# Tuning a helical minibinder against RecX

The starting design is a 93-residue helical minibinder that lies across the regulatory protein RecX from Gammaproteobacteria. All structures and outcomes here are model predictions, and experiments might tell a different story.

Target: MGMASDAEVRETAIRLLARREHSRRELAFKLDGRGFDREQVDPILDDLESRGLLSDVRFAEFFVRSRVSNGCGPLRIRAELRERGVEDGVIAGQLAEVDADWCELAAQVRRKRFGEPIPGEFKQRAKQMRFLQYRGFESEQIRAAVRGDEWD

Starting design: DDDDDDDDDRREERWNRRDIIAFIERLQTMIEYYEEELRESRDPEERARILAQIIELMERILEVRRELAGNPEEFQEMIERLLAQVLRILREA

This is the structural model for those sequences.
């Protein structure tokens, strides 16, 4: 039985958006968990998008900046945005626009975890490179961050 | 096992000033949406519910704005603006 009015669905959606930005997929999932019918929810989300209250682009922009400030590399950010239903084109655009120096970020993340000195030993460098890969940095960014006299 | 960086409910505490300002602007857009709904509503219970949503959004703006205010005067100015908006809404109702 459709016991929820459109107003109730819309009020719930806006209350969720008032806490923070959401992707469309994330918001739809939360509304589904509240028992609202998908056929009722989708047109309401379309309307919220038309009003600028729901935006995957804005969500992704916010998400990328937050993850960069937490020291996450672009590969991990891309994967996390995909999980939240953001389209690849939007992800690529936001990663291009964030104005992050990925090599410098990788270097900062490395220094925070391991300290200032870059080790000369292969095993220690490899350990640091594996950590940066886990944080989602690309191979060139990792190489730049763990360089030593032996690279030049 | 990388979920420690994925706490969505706490991310606004890590936002920079620009992001907080932009978010407040969206909260104001949500209030404007409800103001339009209120102007078209004739049912007293519906109007009361809409007004409650507007006030809840204003409380959210104050919560978020507290982190931006550099001094008590800036925060007090925001409170006064929101109260004036409430009075305007009530007068138009």
């Amino acid at each position: 039985m459709g016991m929820a009015s459109d107003a109730e669905v819309r009020e719930t959606a806006i209350r969720l958006l008032a806490r923070r930005e959401h992707s469309r997929r994330e918001l739809a999932f939360k509304l589904d968990g509240r028992g609202f019918d998908r056929e009722q929810v989708d047109p309401i989300l379309d309307d919220l998008e038309s009003r600028g209250l729901l935006s995957d682009v804005r969500f992704a922009e916010f998400f990328v900046r937050s993850r960069v400030s937490n020291g996450c590399g672009p590969l991990r950010i891309r994967a996390e945005l995909r999980e939240r239903g953001v389209e690849d084109g939007v992800i690529a655009g936001q990663l291009a626009e964030v104005d992050a120096d990925w090599c410098e970020l990788a270097a900062q993340v490395r220094r925070k975890r391991f300290g200032e000195p870059i080790p000369g030993e292969f095993k220690q460098r490899a350990k640091q490179m594996r950590f940066l890969q886990y944080r989602g940095f690309e191979s060139e960014q990792i190489r730049a961050a763990v360089r030593g006299d032996e690279w030049d | 096992d990388d979920d420690d960086d994925d706490d969505d409910d706490r991310r606004e505490e890590r936002w920079n000033r620009r992001d907080i300002i932009a978010f407040i602007e969206r909260l104001q857009t949500m209030i404007e949406y409800y103001e339009e709904e209120l102007r078209e509503s004739r049912d007293p219970e519906e109007r009361a519910r809409i007004l409650a949503q507007i006030i809840e959004l204003m409380e959210r703006i104050l919560e978020v704005r507290r982190e931006l205010a550099g001094n008590p005067e800036e925060f007090q100015e925001m409170i006064e603006r929101l109260l004036a908006q409430v009075l305007r809404i009530l007068r138009e109702a």

The binder's second helix lays Phe23, Leu27, Met30, Tyr33 and Tyr34 along a largely nonpolar patch around target Ile14, Leu17, Ala18 and Leu53. Its third helix makes polar contacts with target Glu11, Arg15 and Arg19, while its acidic first helix reaches target Arg20 and Arg67.

## Trial 1: glutamate in place of Asp9, tryptophan in place of Asp19, lysine in place of Phe23

These substitutions presumably make the binder inferior to the starting design. Glu9 gains a salt bridge to target Arg20, and Trp19 trades one with target Arg65 for packing. Lys23 loses the ring's contacts with target Ala18 and Arg20, and the binder shifts.

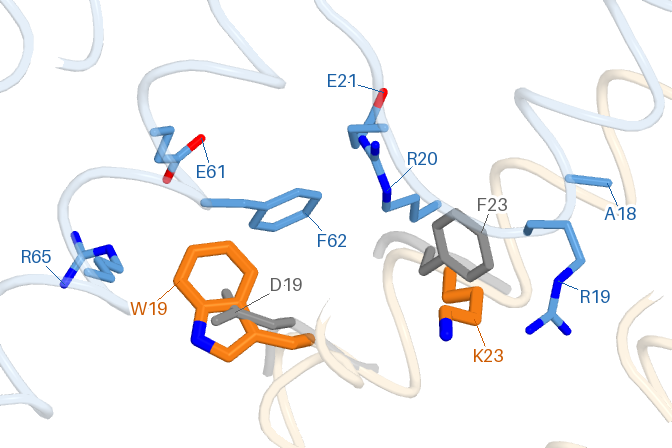
Phe23Lys and Asp19Trp near target Ala18, Arg20 and Arg65, with old side chains gray, new ones orange and target residues blue. Dashes in these pictures mark polar contacts in a single prediction; the text goes by what most predictions agree on, which may be fewer bonds.

## Trial 2: tyrosine in place of Phe23, alanine in place of Arg26, tyrosine in place of Leu27

Versus the starting design, this variant is probably a far weaker binder. No reliable pose emerges. Alanine cannot keep Arg26's salt bridge to target Glu21, and the tyrosines may crowd target Ala18.

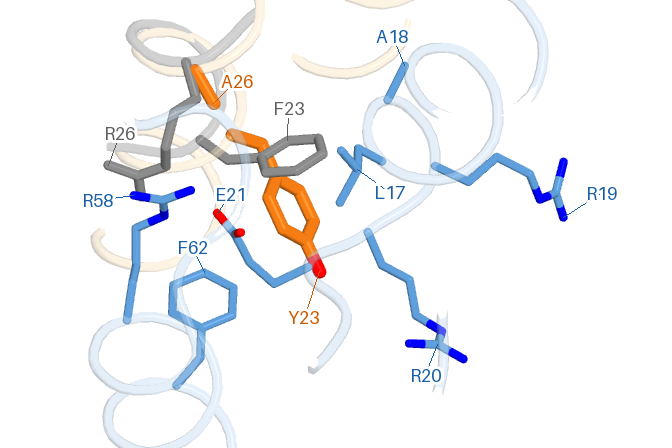
Phe23Tyr and Arg26Ala overlaid on the earlier pose, near target Ala18, Glu21 and Arg58.

## Trial 3: tryptophan in place of Arg11

As a result of this substitution, predicted affinity increases, and Trp11 is carried forward. Arg11, on the first helix, had no lasting contact. Tryptophan nestles against target Arg20, Phe59, Phe62 and Phe63, and its backbone hydrogen-bonds to target Ser66. Its broad ring likely suits this aromatic cluster.

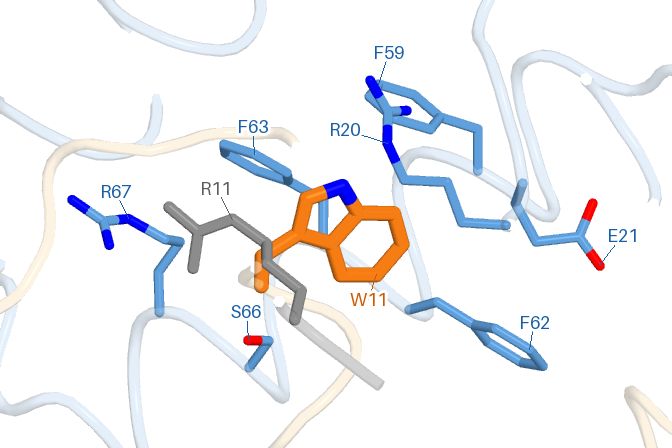
Arg11Trp beside target Phe59, Phe62, Phe63 and Ser66.

## Trial 4: arginine in place of Trp11 and Glu12, leucine in place of Tyr33

For binding RecX, these substitutions presumably leave the design on par with the best design so far, which stays. Both arginines lose touch with the target, and Leu33 retains only target Arg51. The lost contacts do not explain the tie, which tempers the case for Trp11.

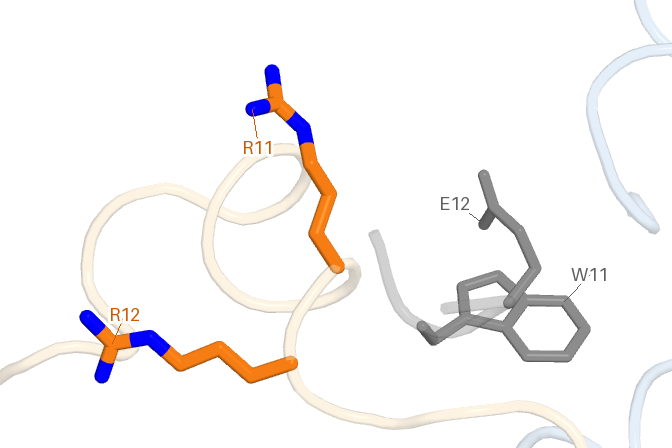
Trp11Arg and Glu12Arg, with the old binder overlaid on the new pose and no target residue close enough to draw.

## Trial 5: serine in place of Asp5, histidine in place of Asn16, aspartate in place of Glu56

Versus the best design so far, this variant is probably an equally good binder, and it is not kept. Salt bridges from positions 5 and 56 to target Arg76 and Arg15 disappear. His16, in a loop, may compensate by packing against target Arg65 and hydrogen-bonding to Ser69.

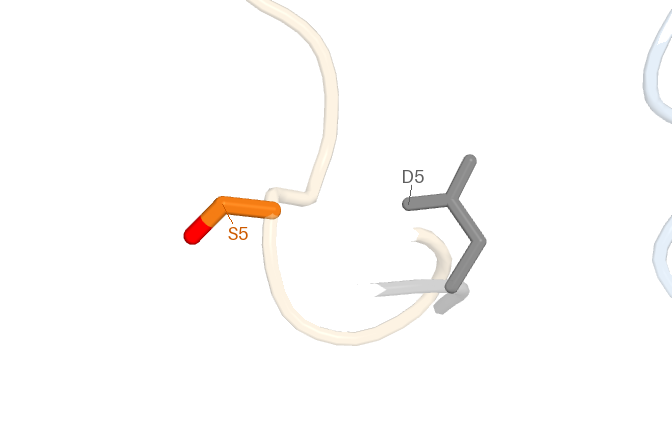
Asp5Ser, with the old binder overlaid on the new pose and no target residue close enough to draw.

## Trial 6: isoleucine in place of Phe23

With Ile23, predicted affinity decreases. Phenylalanine covered target Ala18 through Glu21, whereas isoleucine only grazes target Phe62, and the binder shifts. Being hydrophobic seems insufficient here without the ring's flat shape and reach.

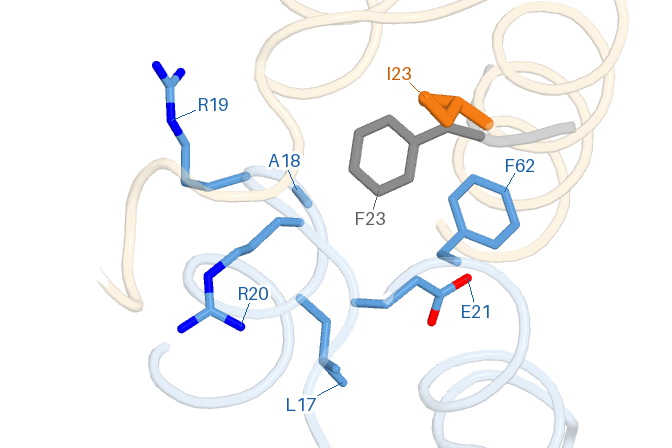
Phe23Ile beside target Ala18, Arg20, Glu21 and Phe62.

## Trial 7: asparagine in place of Asp1, glutamate in place of Asp6, alanine in place of Gln53

These substitutions presumably leave binding level with the best design so far, and none is kept. Position 1 has no steady contact either way. Asp6's salt bridge to target Arg76 goes, as do Gln53's contacts with target Glu11 and Arg15, suggesting these polar links are dispensable.

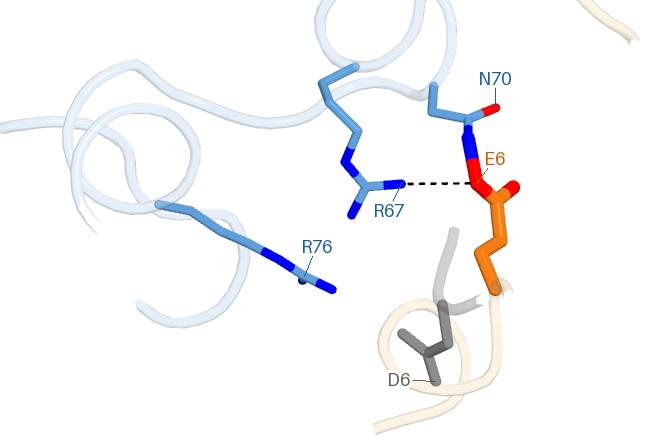
Asp6Glu near target Arg67, Asn70 and Arg76.

## Trial 8: glutamate in place of Asp4, asparagine in place of Arg26, arginine in place of Leu27

Against the best design so far, this variant is probably much the weaker binder. Its placement is uncertain. Asp4's backbone bonded to target Asn70, Arg26 touched target Arg58, and Leu27 rested on target Ala18. A charge at that last, nonpolar contact is a plausible culprit.

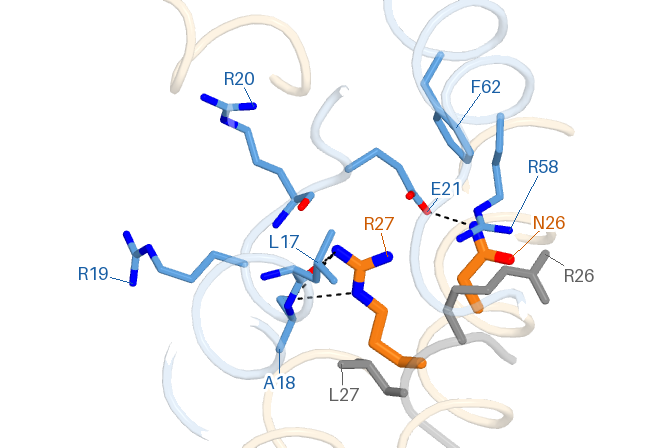
Arg26Asn and Leu27Arg near target Ala18, Glu21 and Arg58.

## Trial 9: glutamate in place of Asp7 and Arg14, glutamine in place of Arg26

As a result of these substitutions, predicted affinity rises, and all are carried forward. Gln26 still packs against target Arg58, without arginine's like charge. Glu14 hydrogen-bonds to target Ser66 instead of Asn70, while Glu7 only brushes target Arg67. Shedding positive charge may suit this arginine-rich surface, though no substitution is isolated.

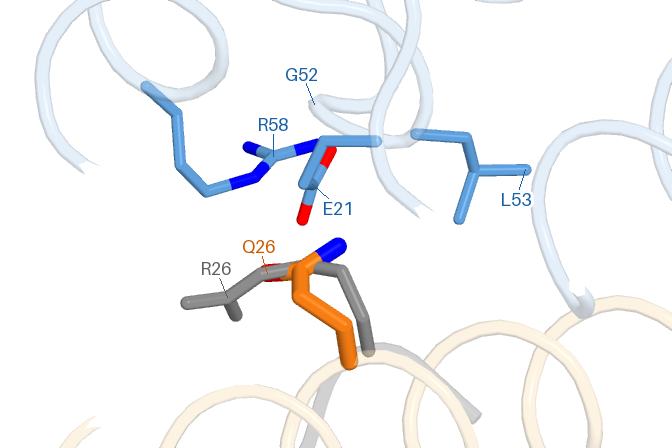
Arg26Gln beside target Glu21, Leu53 and Arg58.

## Trial 10: arginine in place of Asp9, glycine in place of Glu14, phenylalanine in place of Tyr34

These substitutions presumably make the binder far inferior to the best design so far. Arg9 forfeits salt bridges to target Arg20 and Lys30. Gly14 loses the bond to target Ser66 and may loosen the first helix. Phe34 keeps its contact with target Ile14, but the pose moves.

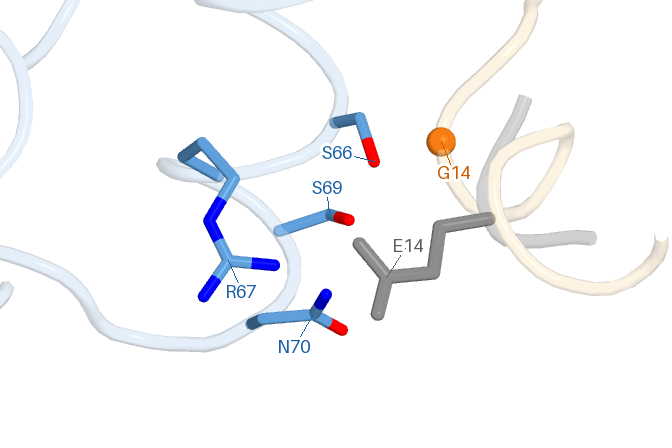
Glu14Gly near target Ser66, Ser69 and Asn70.

## Trial 11: phenylalanine in place of Leu57

Versus the best design so far, the Phe57 variant is probably a far weaker binder. It has no dependable pose. Leu57, on the third helix, only skims target Ala18, so the ring may crowd the interface or disturb the binder's own packing.

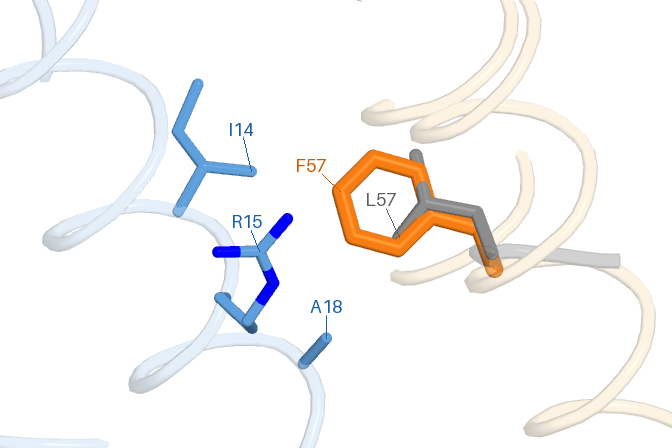
Leu57Phe near target Ile14, Arg15 and Ala18.

## Trial 12: glutamate in place of Asp8, asparagine in place of Asp19, tyrosine in place of Leu57

With these substitutions, predicted affinity drops sharply. No convincing complex forms. Asp8 and Asp19 paired with target Arg84 and Arg65, and Asn19 removes one of those charges. Another ring at position 57 could be enough to explain the loss.

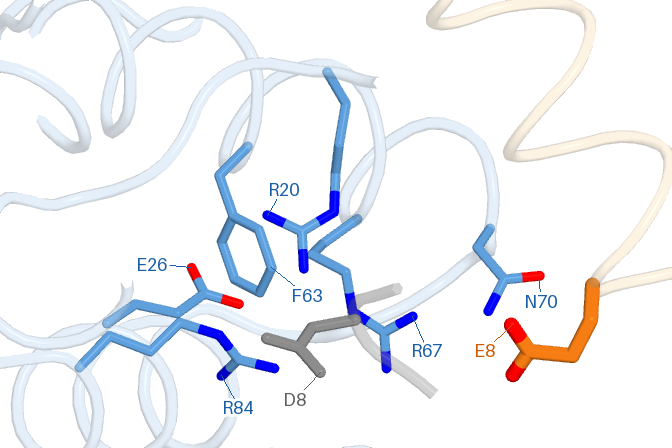
Asp8Glu overlaid on the earlier pose, near target Arg20 and Arg84.

## Trial 13: phenylalanine in place of Gln26, lysine in place of Arg49, aspartate in place of Glu56

For binding RecX, these substitutions presumably put the design far behind the best design so far. Phe26 adds packing against target Glu21 and Leu53, but binder Thr29 loses its hold on that leucine. Lys49 and Asp56 drop the salt bridges to target Glu11 and Arg15 with nothing in exchange.

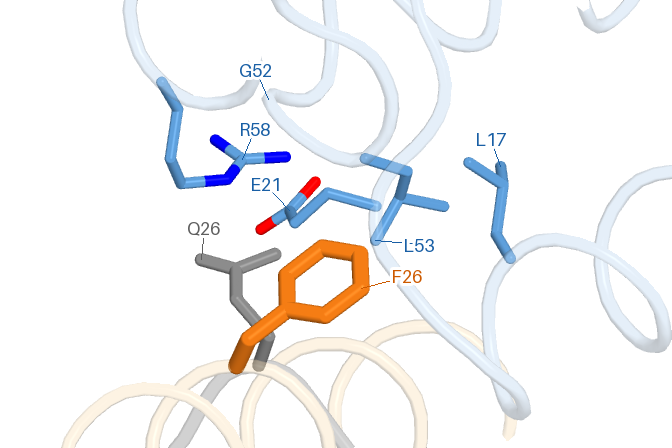
Gln26Phe beside target Glu21, Leu53 and Arg58.

## Trial 14: glutamate in place of Phe23, isoleucine in place of Tyr34, lysine in place of Glu56

Next to the best design so far, this variant probably binds far more weakly. Its pose is unresolved. It removes the rings that covered target Ala18 and Ile14, and puts a positive charge where glutamate paired with target Arg15. Any of these could hurt.

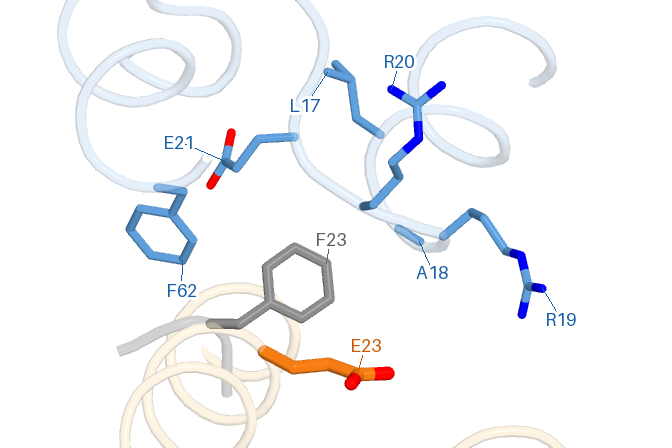
Phe23Glu overlaid on the earlier pose, near target Ala18, Arg20 and Phe62.

## Trial 15: glutamine in place of Tyr33

As a result of Gln33, predicted affinity falls steeply. The binder finds no reliable position. Tyrosine hydrogen-bonded to target Arg10 and packed against Ile14, Arg51 and Leu53. Since leucine was tolerated in trial 4, alongside other changes, nonpolar bulk may matter more than the hydrogen bond.

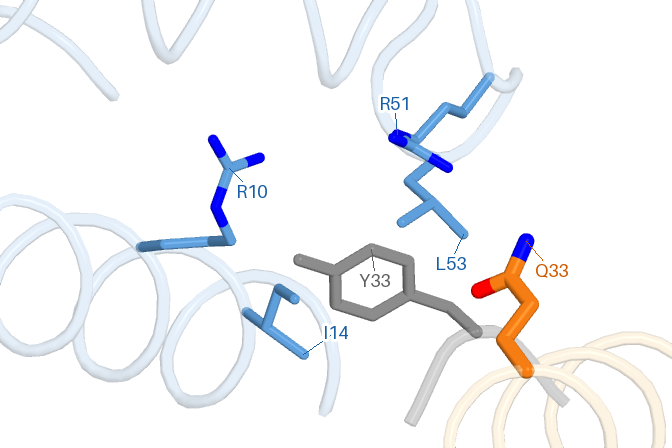
Tyr33Gln overlaid on the earlier pose, near target Arg10, Ile14, Arg51 and Leu53.

## Trial 16: threonine in place of Glu14, asparagine in place of Arg49, tryptophan in place of Glu56

These substitutions presumably make the binder superior to the best design so far, and all are carried forward. Thr14 preserves the contacts with target Ser66 and Asn70. Asn49 swaps a salt bridge to target Glu11 for a hydrogen bond, and Trp56 swaps one to target Arg15 for packing against Arg15 and Ala18. Unlike in trial 13, both lost bridges are replaced, which may explain the difference.

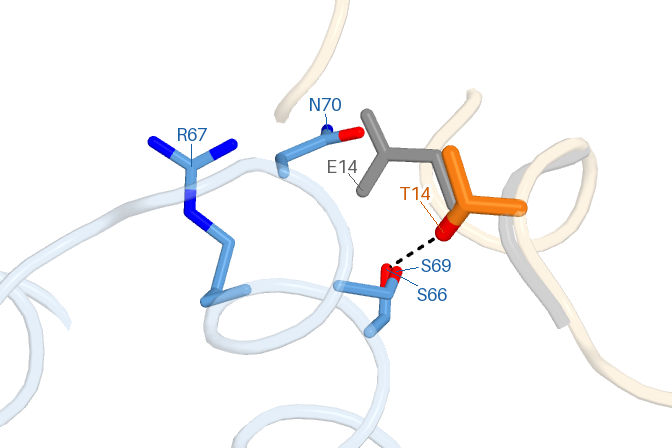
Glu14Thr beside target Ser66 and Asn70.

## Trial 17: phenylalanine in place of Met30

Versus the best design so far, the Phe30 variant is probably an equally good binder, so methionine stays. Both cover target Ile14, Leu17 and Ala18. The ring also reaches target Leu53, but binder Thr29 loses that contact, perhaps cancelling the gain.

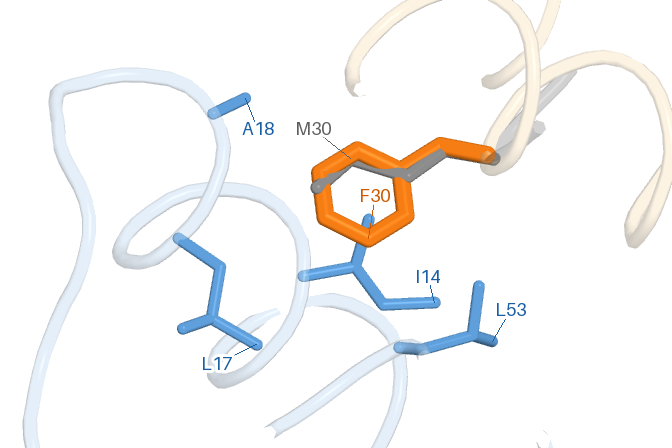
Met30Phe against target Ile14, Leu17, Ala18 and Leu53.

## Trial 18: glutamine in place of Tyr33, phenylalanine in place of Tyr34, leucine in place of Gln53

With these substitutions, predicted affinity decreases greatly. No trustworthy pose remains. Both tyrosines rested on target Ile14, and Gln53 bonded to target Arg15. Gln33 alone had a similar effect, so little can be inferred about its companions.

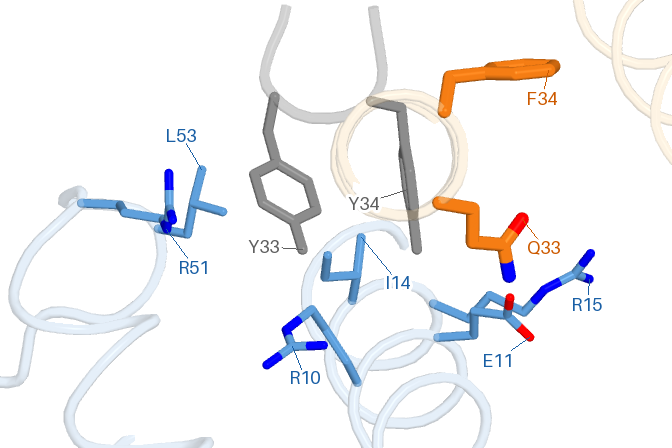
Tyr33Gln and Tyr34Phe overlaid on the earlier pose, near target Arg10, Ile14 and Arg51.

## What RecX wants from a binder

The best design overall comes from trial 16 and carries Glu7, Trp11, Thr14, Gln26, Asn49 and Trp56. It has a confidently modelled interface and is predicted to bind far better than the starting design.

Final design: DDDDDDEDDRWEETWNRRDIIAFIEQLQTMIEYYEEELRESRDPEERANILAQIIWLMERILEVRRELAGNPEEFQEMIERLLAQVLRILREA

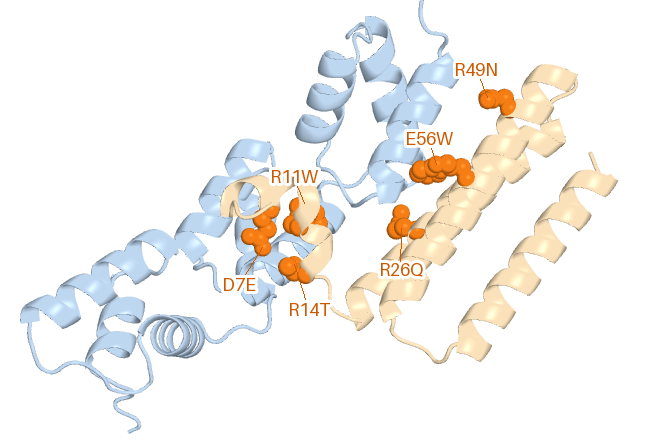
The final complex, with the target pale blue, the binder pale orange and side chains that differ from the start as orange spheres.

The predictions favor a nonpolar face on the binder's second helix: phenylalanine at 23, leucine at 27, methionine or phenylalanine at 30, and tyrosines at 33 and 34. Together these cover the target from Ile14 to Arg20 and reach its Leu53. On either side, they favor tryptophan at 11 against the target's phenylalanine cluster, with trial 4 as a caveat, and at 56 against target Arg15.

Around this core, the favored designs keep acids at 8, 9 and 19 facing target arginines, neutral glutamine at 26 beside target Arg58, and hydrogen-bonding side chains at 14 and 49. Several of these, like Trp56, appear only in combined changes, so their individual worth is uncertain.

The clearest things to avoid, according to the predictions, are losing Phe23, putting glutamine at 33 and placing an aromatic ring at 57. Adding positive charge opposite the target's arginines also looks risky.